# Mutations in a minibinder against a HigB family toxin

The target was a type II toxin-antitoxin system HigB family toxin from Bacteroidota.

Target sequence: MRIINLGVLTKHIKKNRGNTKLVKEIKDLVQTLETSNWFSEEDIKKVRPDADRVNPIGCYFFNIHYDRTLILIEINNGEAEILWCGSHQSYDRTFKNNKVTIRRWLLERKIIKK

Starting binder sequence: PSRYRSFPEFRALLRRLAEEARRQGGGDSDEEEEDIDMVVAIFYPDFAPEYLRERARRRARAAQ

All structures and binding effects described here came from computation, not from experiment.

1. The binder mutation D35T ranked higher than the starting design. In the binder's second helix, D35 had formed a salt bridge with the target's K14, whereas threonine only grazed target G7 and T10. Binder M38 also lost contact with target I13. These changes did not explain the gain, but the salt bridge was evidently dispensable. This variant became the template for further mutation.

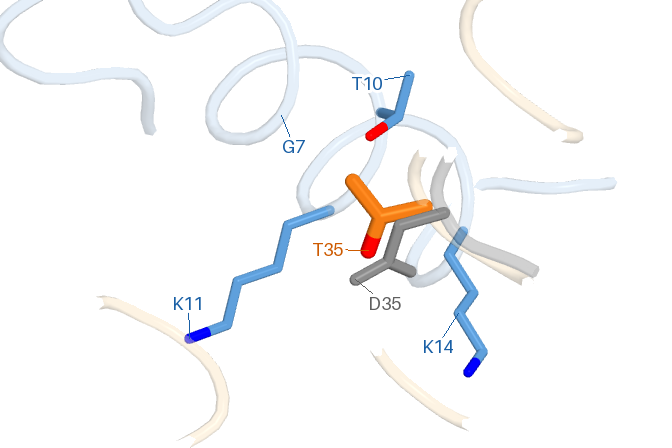
D35T beside target G7, T10, K11 and K14, with the old side chain gray, the new one orange and target residues blue. These views use one predicted model apiece and draw its polar contacts as dashes; the text goes by what most predictions agree on, which may be fewer bonds.

2. P1Q+R3I gave a better predicted binder and became the template. In the N-terminal loop, R3 had only brushed the target's E34, while isoleucine rested against it, plausibly along its aliphatic stem. Q1 lightly touched target Q31 and T35, where proline had held no contact, and binder F43 left target L9. Neither mutation could be credited separately.

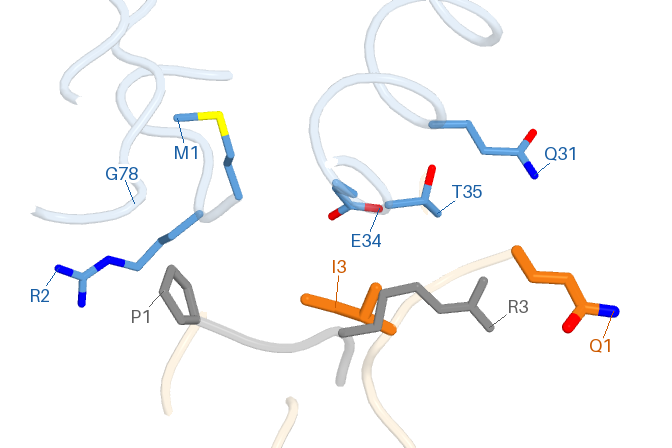
P1Q+R3I near target Q31, E34 and T35.

3. S2E+F43Y ranked far lower than the template, with no reliable bound structure. F43, in the second helix, had nestled among the target's L6, T10, I26, K27 and V30, a largely nonpolar patch that might not accommodate a hydroxyl. Alternatively, replacing S2, which had skimmed target E34, could have brought like charges together.

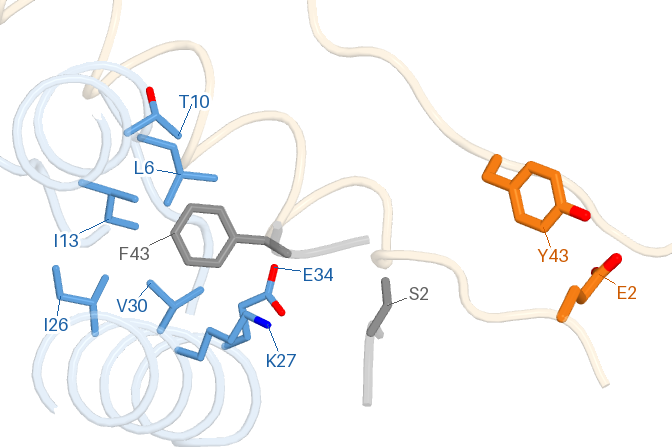
S2E+F43Y overlaid on the template's pose, with target L6, T10, I26, K27, V30 and E34.

4. G26D+I42V was a much poorer predicted binder and could not be placed with confidence. I42, in the second helix, had leaned on the target's I13 and K27, and valine offered less reach. G26 had no stable target contact, although losing a glycine could have strained its loop.

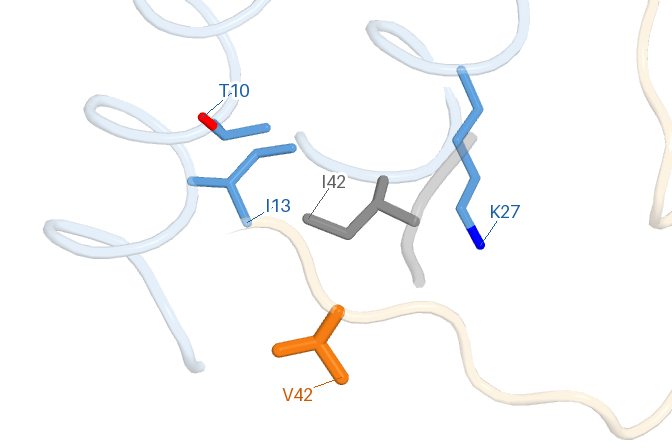
I42V superimposed on the template's pose, beside target T10, I13 and K27.

5. With I3H+I42D, the ranking fell sharply. Aspartate kept contact with the target's K27 but lost I13, and histidine only brushed target E34. Binder F43 gained contacts with target L9 and I13, without rescuing the variant. Even beside a lysine, position 42 seemed to need nonpolar bulk more than an opposite charge.

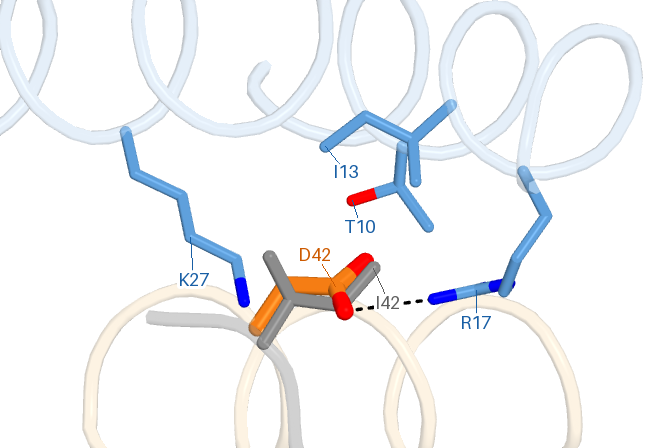
I42D among target T10, I13, R17 and K27.

6. V39T+I42E also ranked far lower, and its binding mode was uncertain. V39, in the second helix, had lain against the target's L6 and T10. Threonine kept its shape but added a hydroxyl, while glutamate put a charge where I42 had covered target I13. Either could have been responsible.

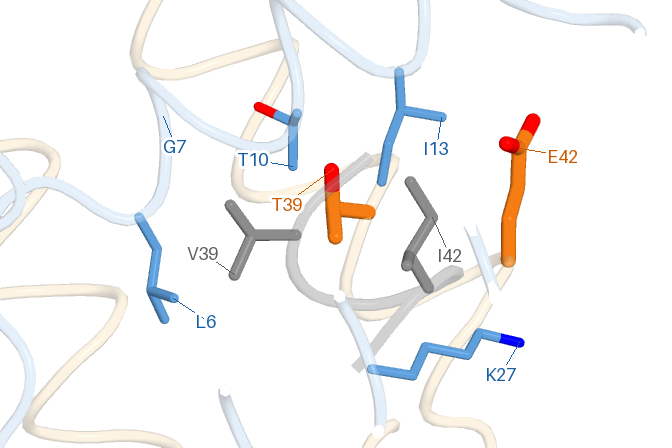
V39T+I42E laid over the template's pose, with target L6, T10, I13 and K27.

7. I3V+M38F made a far poorer predicted binder, lacking a dependable pose. The flexible M38 had fitted against T10 and K14 on the target's first helix, where a rigid ring might have been hard to seat. Valine also shortened the side chain that met target E34.

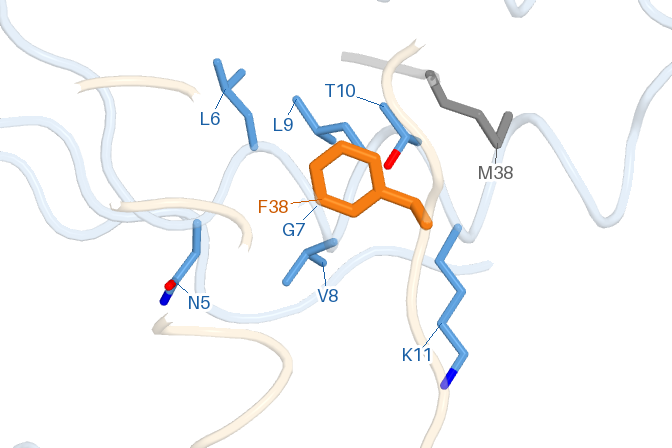
M38F overlaid on the template's pose, along target N5 through K11.

8. E20S+T35N+I42D ranked well below the template and yielded no trustworthy complex. E20, in the first helix, had touched the target's I4 and hydrogen-bonded to the backbone of N5, which serine was probably too short to reach. T35 had only grazed target G7 and T10. Aspartate again removed the nonpolar partner of target I13.

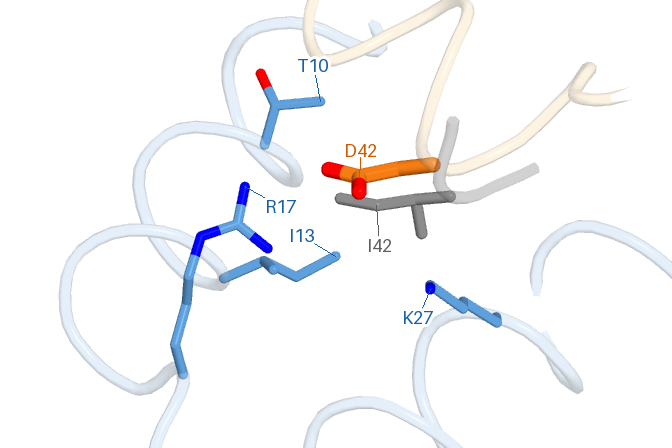
I42D shown with target T10, I13, R17 and K27.

9. I3F+R16K was a much poorer predicted binder, with no convincing placement. Despite their like charges, R16 in the first helix had lain against the target's R2, and it had hydrogen-bonded to the backbone of target I3. Lysine kept the charge but not the broad guanidinium group. The larger ring facing target E34 was another possible cause.

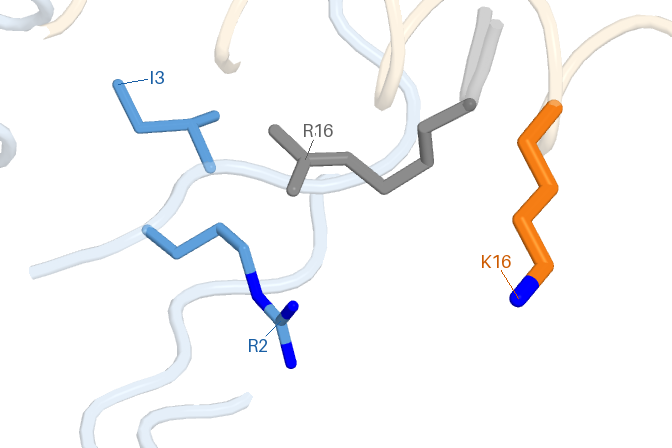
R16K superimposed on the template's pose, beside target R2 and I3.

10. Y4F+F43M ranked far lower. Methionine retained the target's T10 and V30 but lost L6, I26 and K27, suggesting that a slender chain could not fill the space of the ring. In the N-terminal loop, position 4 lost its faint contact with target E34, and binder I3 came away from that residue too.

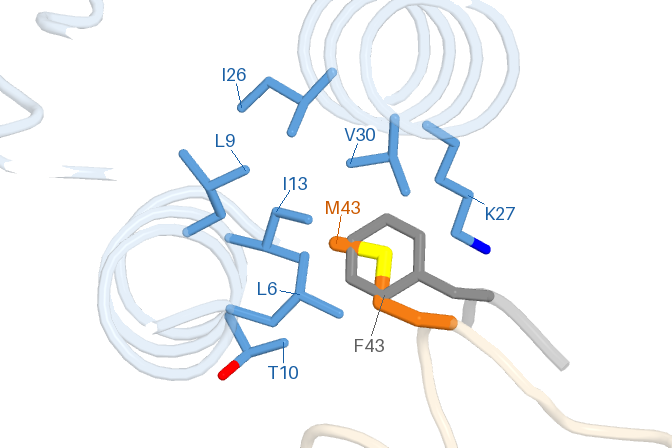
F43M among target L6, T10, I26, K27 and V30.

11. L13F+D37E+A41E ranked higher and became the template. In the first helix, phenylalanine reached the target's L6, which leucine had not steadily touched, although binder V39 lost target T10. Positions 37 and 41, in the second helix, had no stable target contact before or after. Extra nonpolar cover for L6 was a plausible explanation, but was not tested alone.

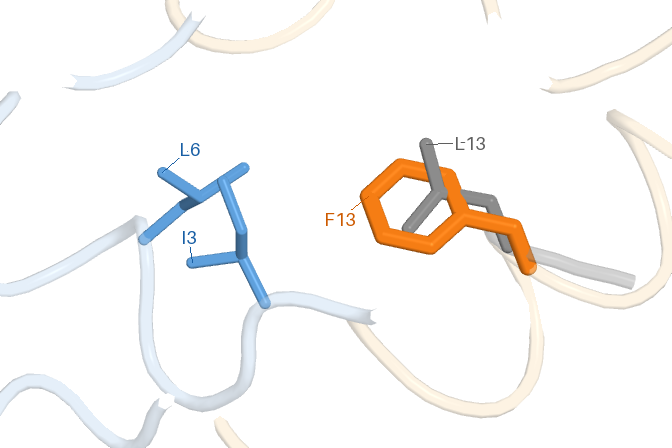
L13F beside target I3 and L6.

12. E20L+T35A+Y44A produced a far poorer predicted binder whose pose was unresolved. Y44, in the loop after the second helix, had contacted the target's L6 and E34 and hydrogen-bonded to the latter. Alanine removed both ring and hydroxyl, and leucine could not reproduce the bond from E20 to the backbone of target N5. T35 had made only light contacts.

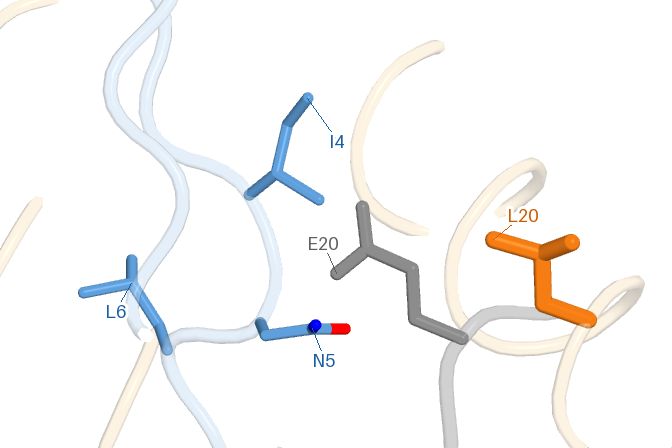
E20L laid over the template's pose, with target I4, N5 and L6.

13. M38I+I42V ranked lower than the template. I38 preserved the contacts with the target's T10 and K14, but V42 merely skimmed I13, V23 and K27, which pointed to its shorter reach as the likelier problem. Nearby contacts shifted: binder L17 met target L6, V39 regained T10, and F43 exchanged T10 for I13.

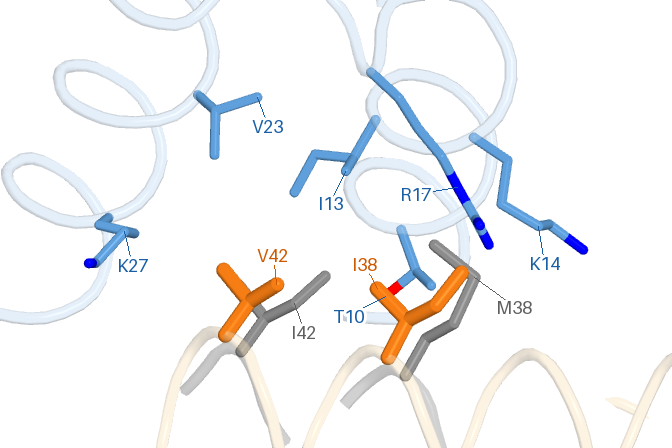
M38I+I42V near target T10, I13, K14, V23 and K27.

14. E20Y+V39E+F43W ranked much lower, and no credible complex emerged. Glutamate introduced a charge where V39 had met the target's L6, tryptophan enlarged the ring beside target I26 and V30, and tyrosine replaced the carboxylate that had bonded to the backbone of N5. Their effects could not be separated.

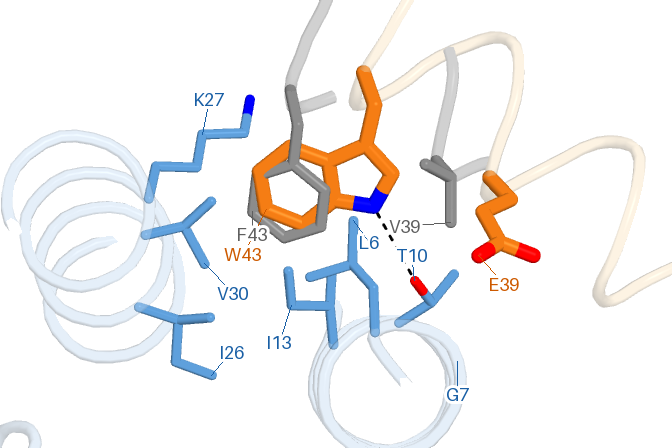
V39E+F43W with target L6, T10, I26, K27 and V30.

15. I3K+V39I+F43W was a far poorer predicted binder. I39 touched the target's L6, G7 and T10, and W43 met I13 and hydrogen-bonded to T10 but lost I26. Binder T35 also reached target K11. However, binder I42 lost target I13 and K27, K3 held no contact, and Y44 no longer lay against target E34. The larger side chains may have displaced their neighbors.

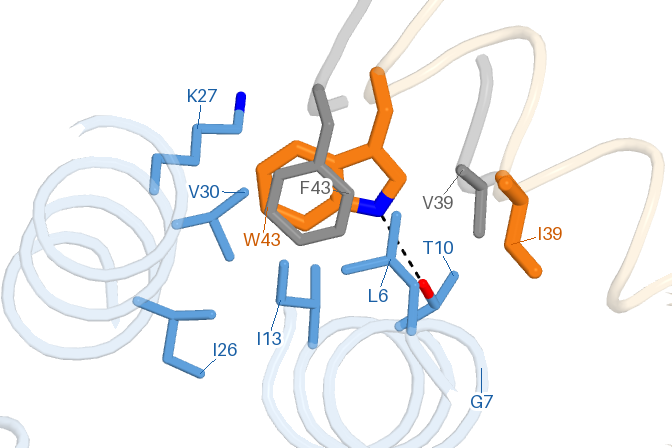
V39I+F43W among target L6, G7, T10, I13, I26 and K27.

16. A12P+V39T ranked higher and became the template. Threonine kept valine's contact with the target's L6 and added a hydrogen bond to T10. Binder E20 gained contact with target N5, Q24 hydrogen-bonded to it, and binder T35 settled against target T10 as F43 left it. Position 12, in the first helix, touched the target steadily in neither form. The new bond at 39 plausibly helped, though proline's share was unknown. In hindsight, I42E was the likelier liability in variant 6.

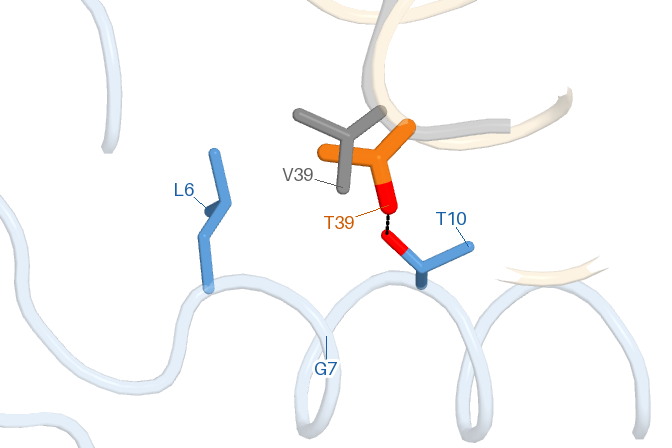
V39T beside target L6, G7 and T10.

17. E34P+F43H+Y44F ranked far lower and had no reliable pose. The binder's E34 had formed salt bridges with target K14 and R17; proline removed that charge and could have distorted the second helix. Histidine brought polarity to the patch around target I26 and V30, while F44 lacked the hydroxyl for bonding to the target's E34.

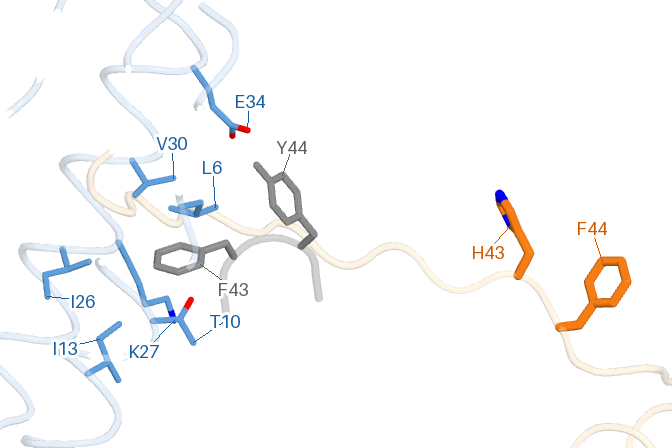
F43H+Y44F overlaid on the template's pose, with target L6, I26, V30 and E34.

18. T39N alone made a much poorer predicted binder, without a well-defined complex. Threonine had combined contact with the target's L6 and a hydrogen bond to T10. Asparagine could also form hydrogen bonds, but lacked the methyl group and branched shape, so polarity alone appeared insufficient.

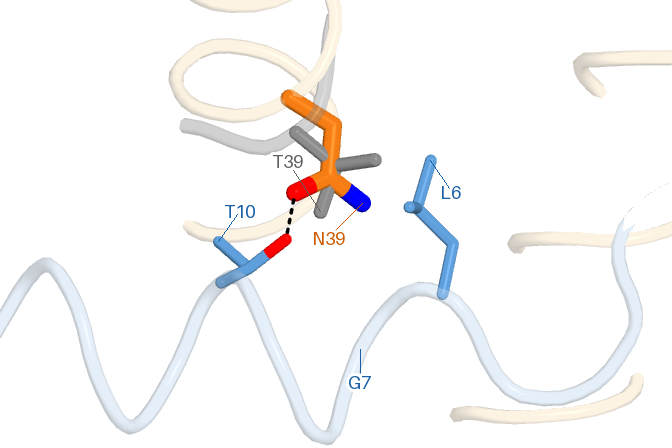
T39N next to target L6, G7 and T10.

19. Y44E ranked far below the template, and its placement was uncertain. It removed the ring that had rested against the target's L6 and replaced a hydrogen-bond donor to target E34 with a like charge. Lost nonpolar contact and repulsion probably both contributed.

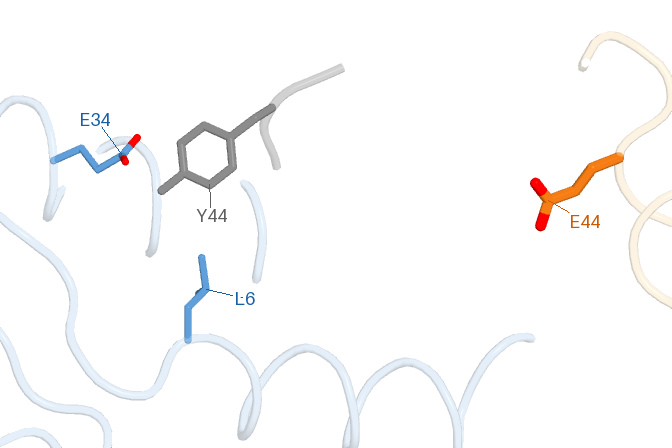
Y44E superimposed on the template's pose, beside target L6 and E34.

Variant 16 was the best design overall, carrying P1Q+R3I+A12P+L13F+D35T+D37E+V39T+A41E. It ranked far higher than the starting design, and its interface was predicted with confidence.

Final binder sequence: QSIYRSFPEFRPFLRRLAEEARRQGGGDSDEEEETIEMTVEIFYPDFAPEYLRERARRRARAAQ

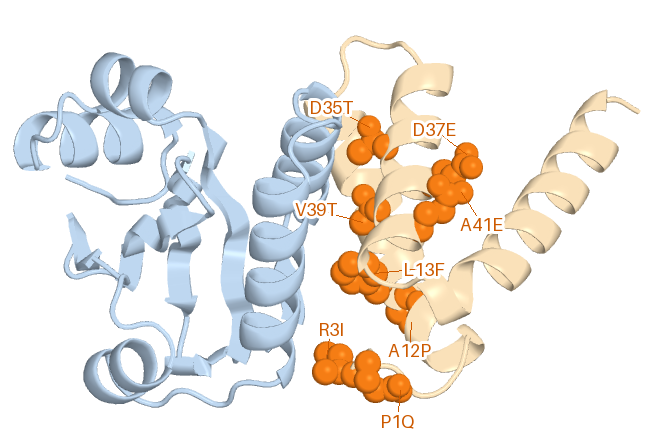
The whole final complex, with the target pale blue, the binder pale orange and side chains that differ from the start as orange spheres.

The predictions favored a closely fitted nonpolar center on the binder's second helix: phenylalanine at 43 against target L6, I13, I26, K27 and V30, isoleucine at 42 against I13 and K27, and methionine at 38 along T10 and K14. Position 39 suited a small branched side chain, with threonine serving both target L6 and T10. Just beyond the helix, tyrosine at 44 supplied a ring for target L6 and a hydrogen-bond donor for target E34.

Around this center, the favored design used R16 and E20 against target I4, E20 and Q24 to hydrogen-bond with target N5, and its own E34 to pair with target K14 and R17. Threonine was preferred to aspartate at binder position 35, and isoleucine at 3 lay against target E34.

The clearest substitutions to avoid were asparagine at 39 and glutamate at 44, each tested alone. Shorter or acidic residues at 42 and every replacement tried at 43 also went with poorer predicted binding, although always alongside other mutations.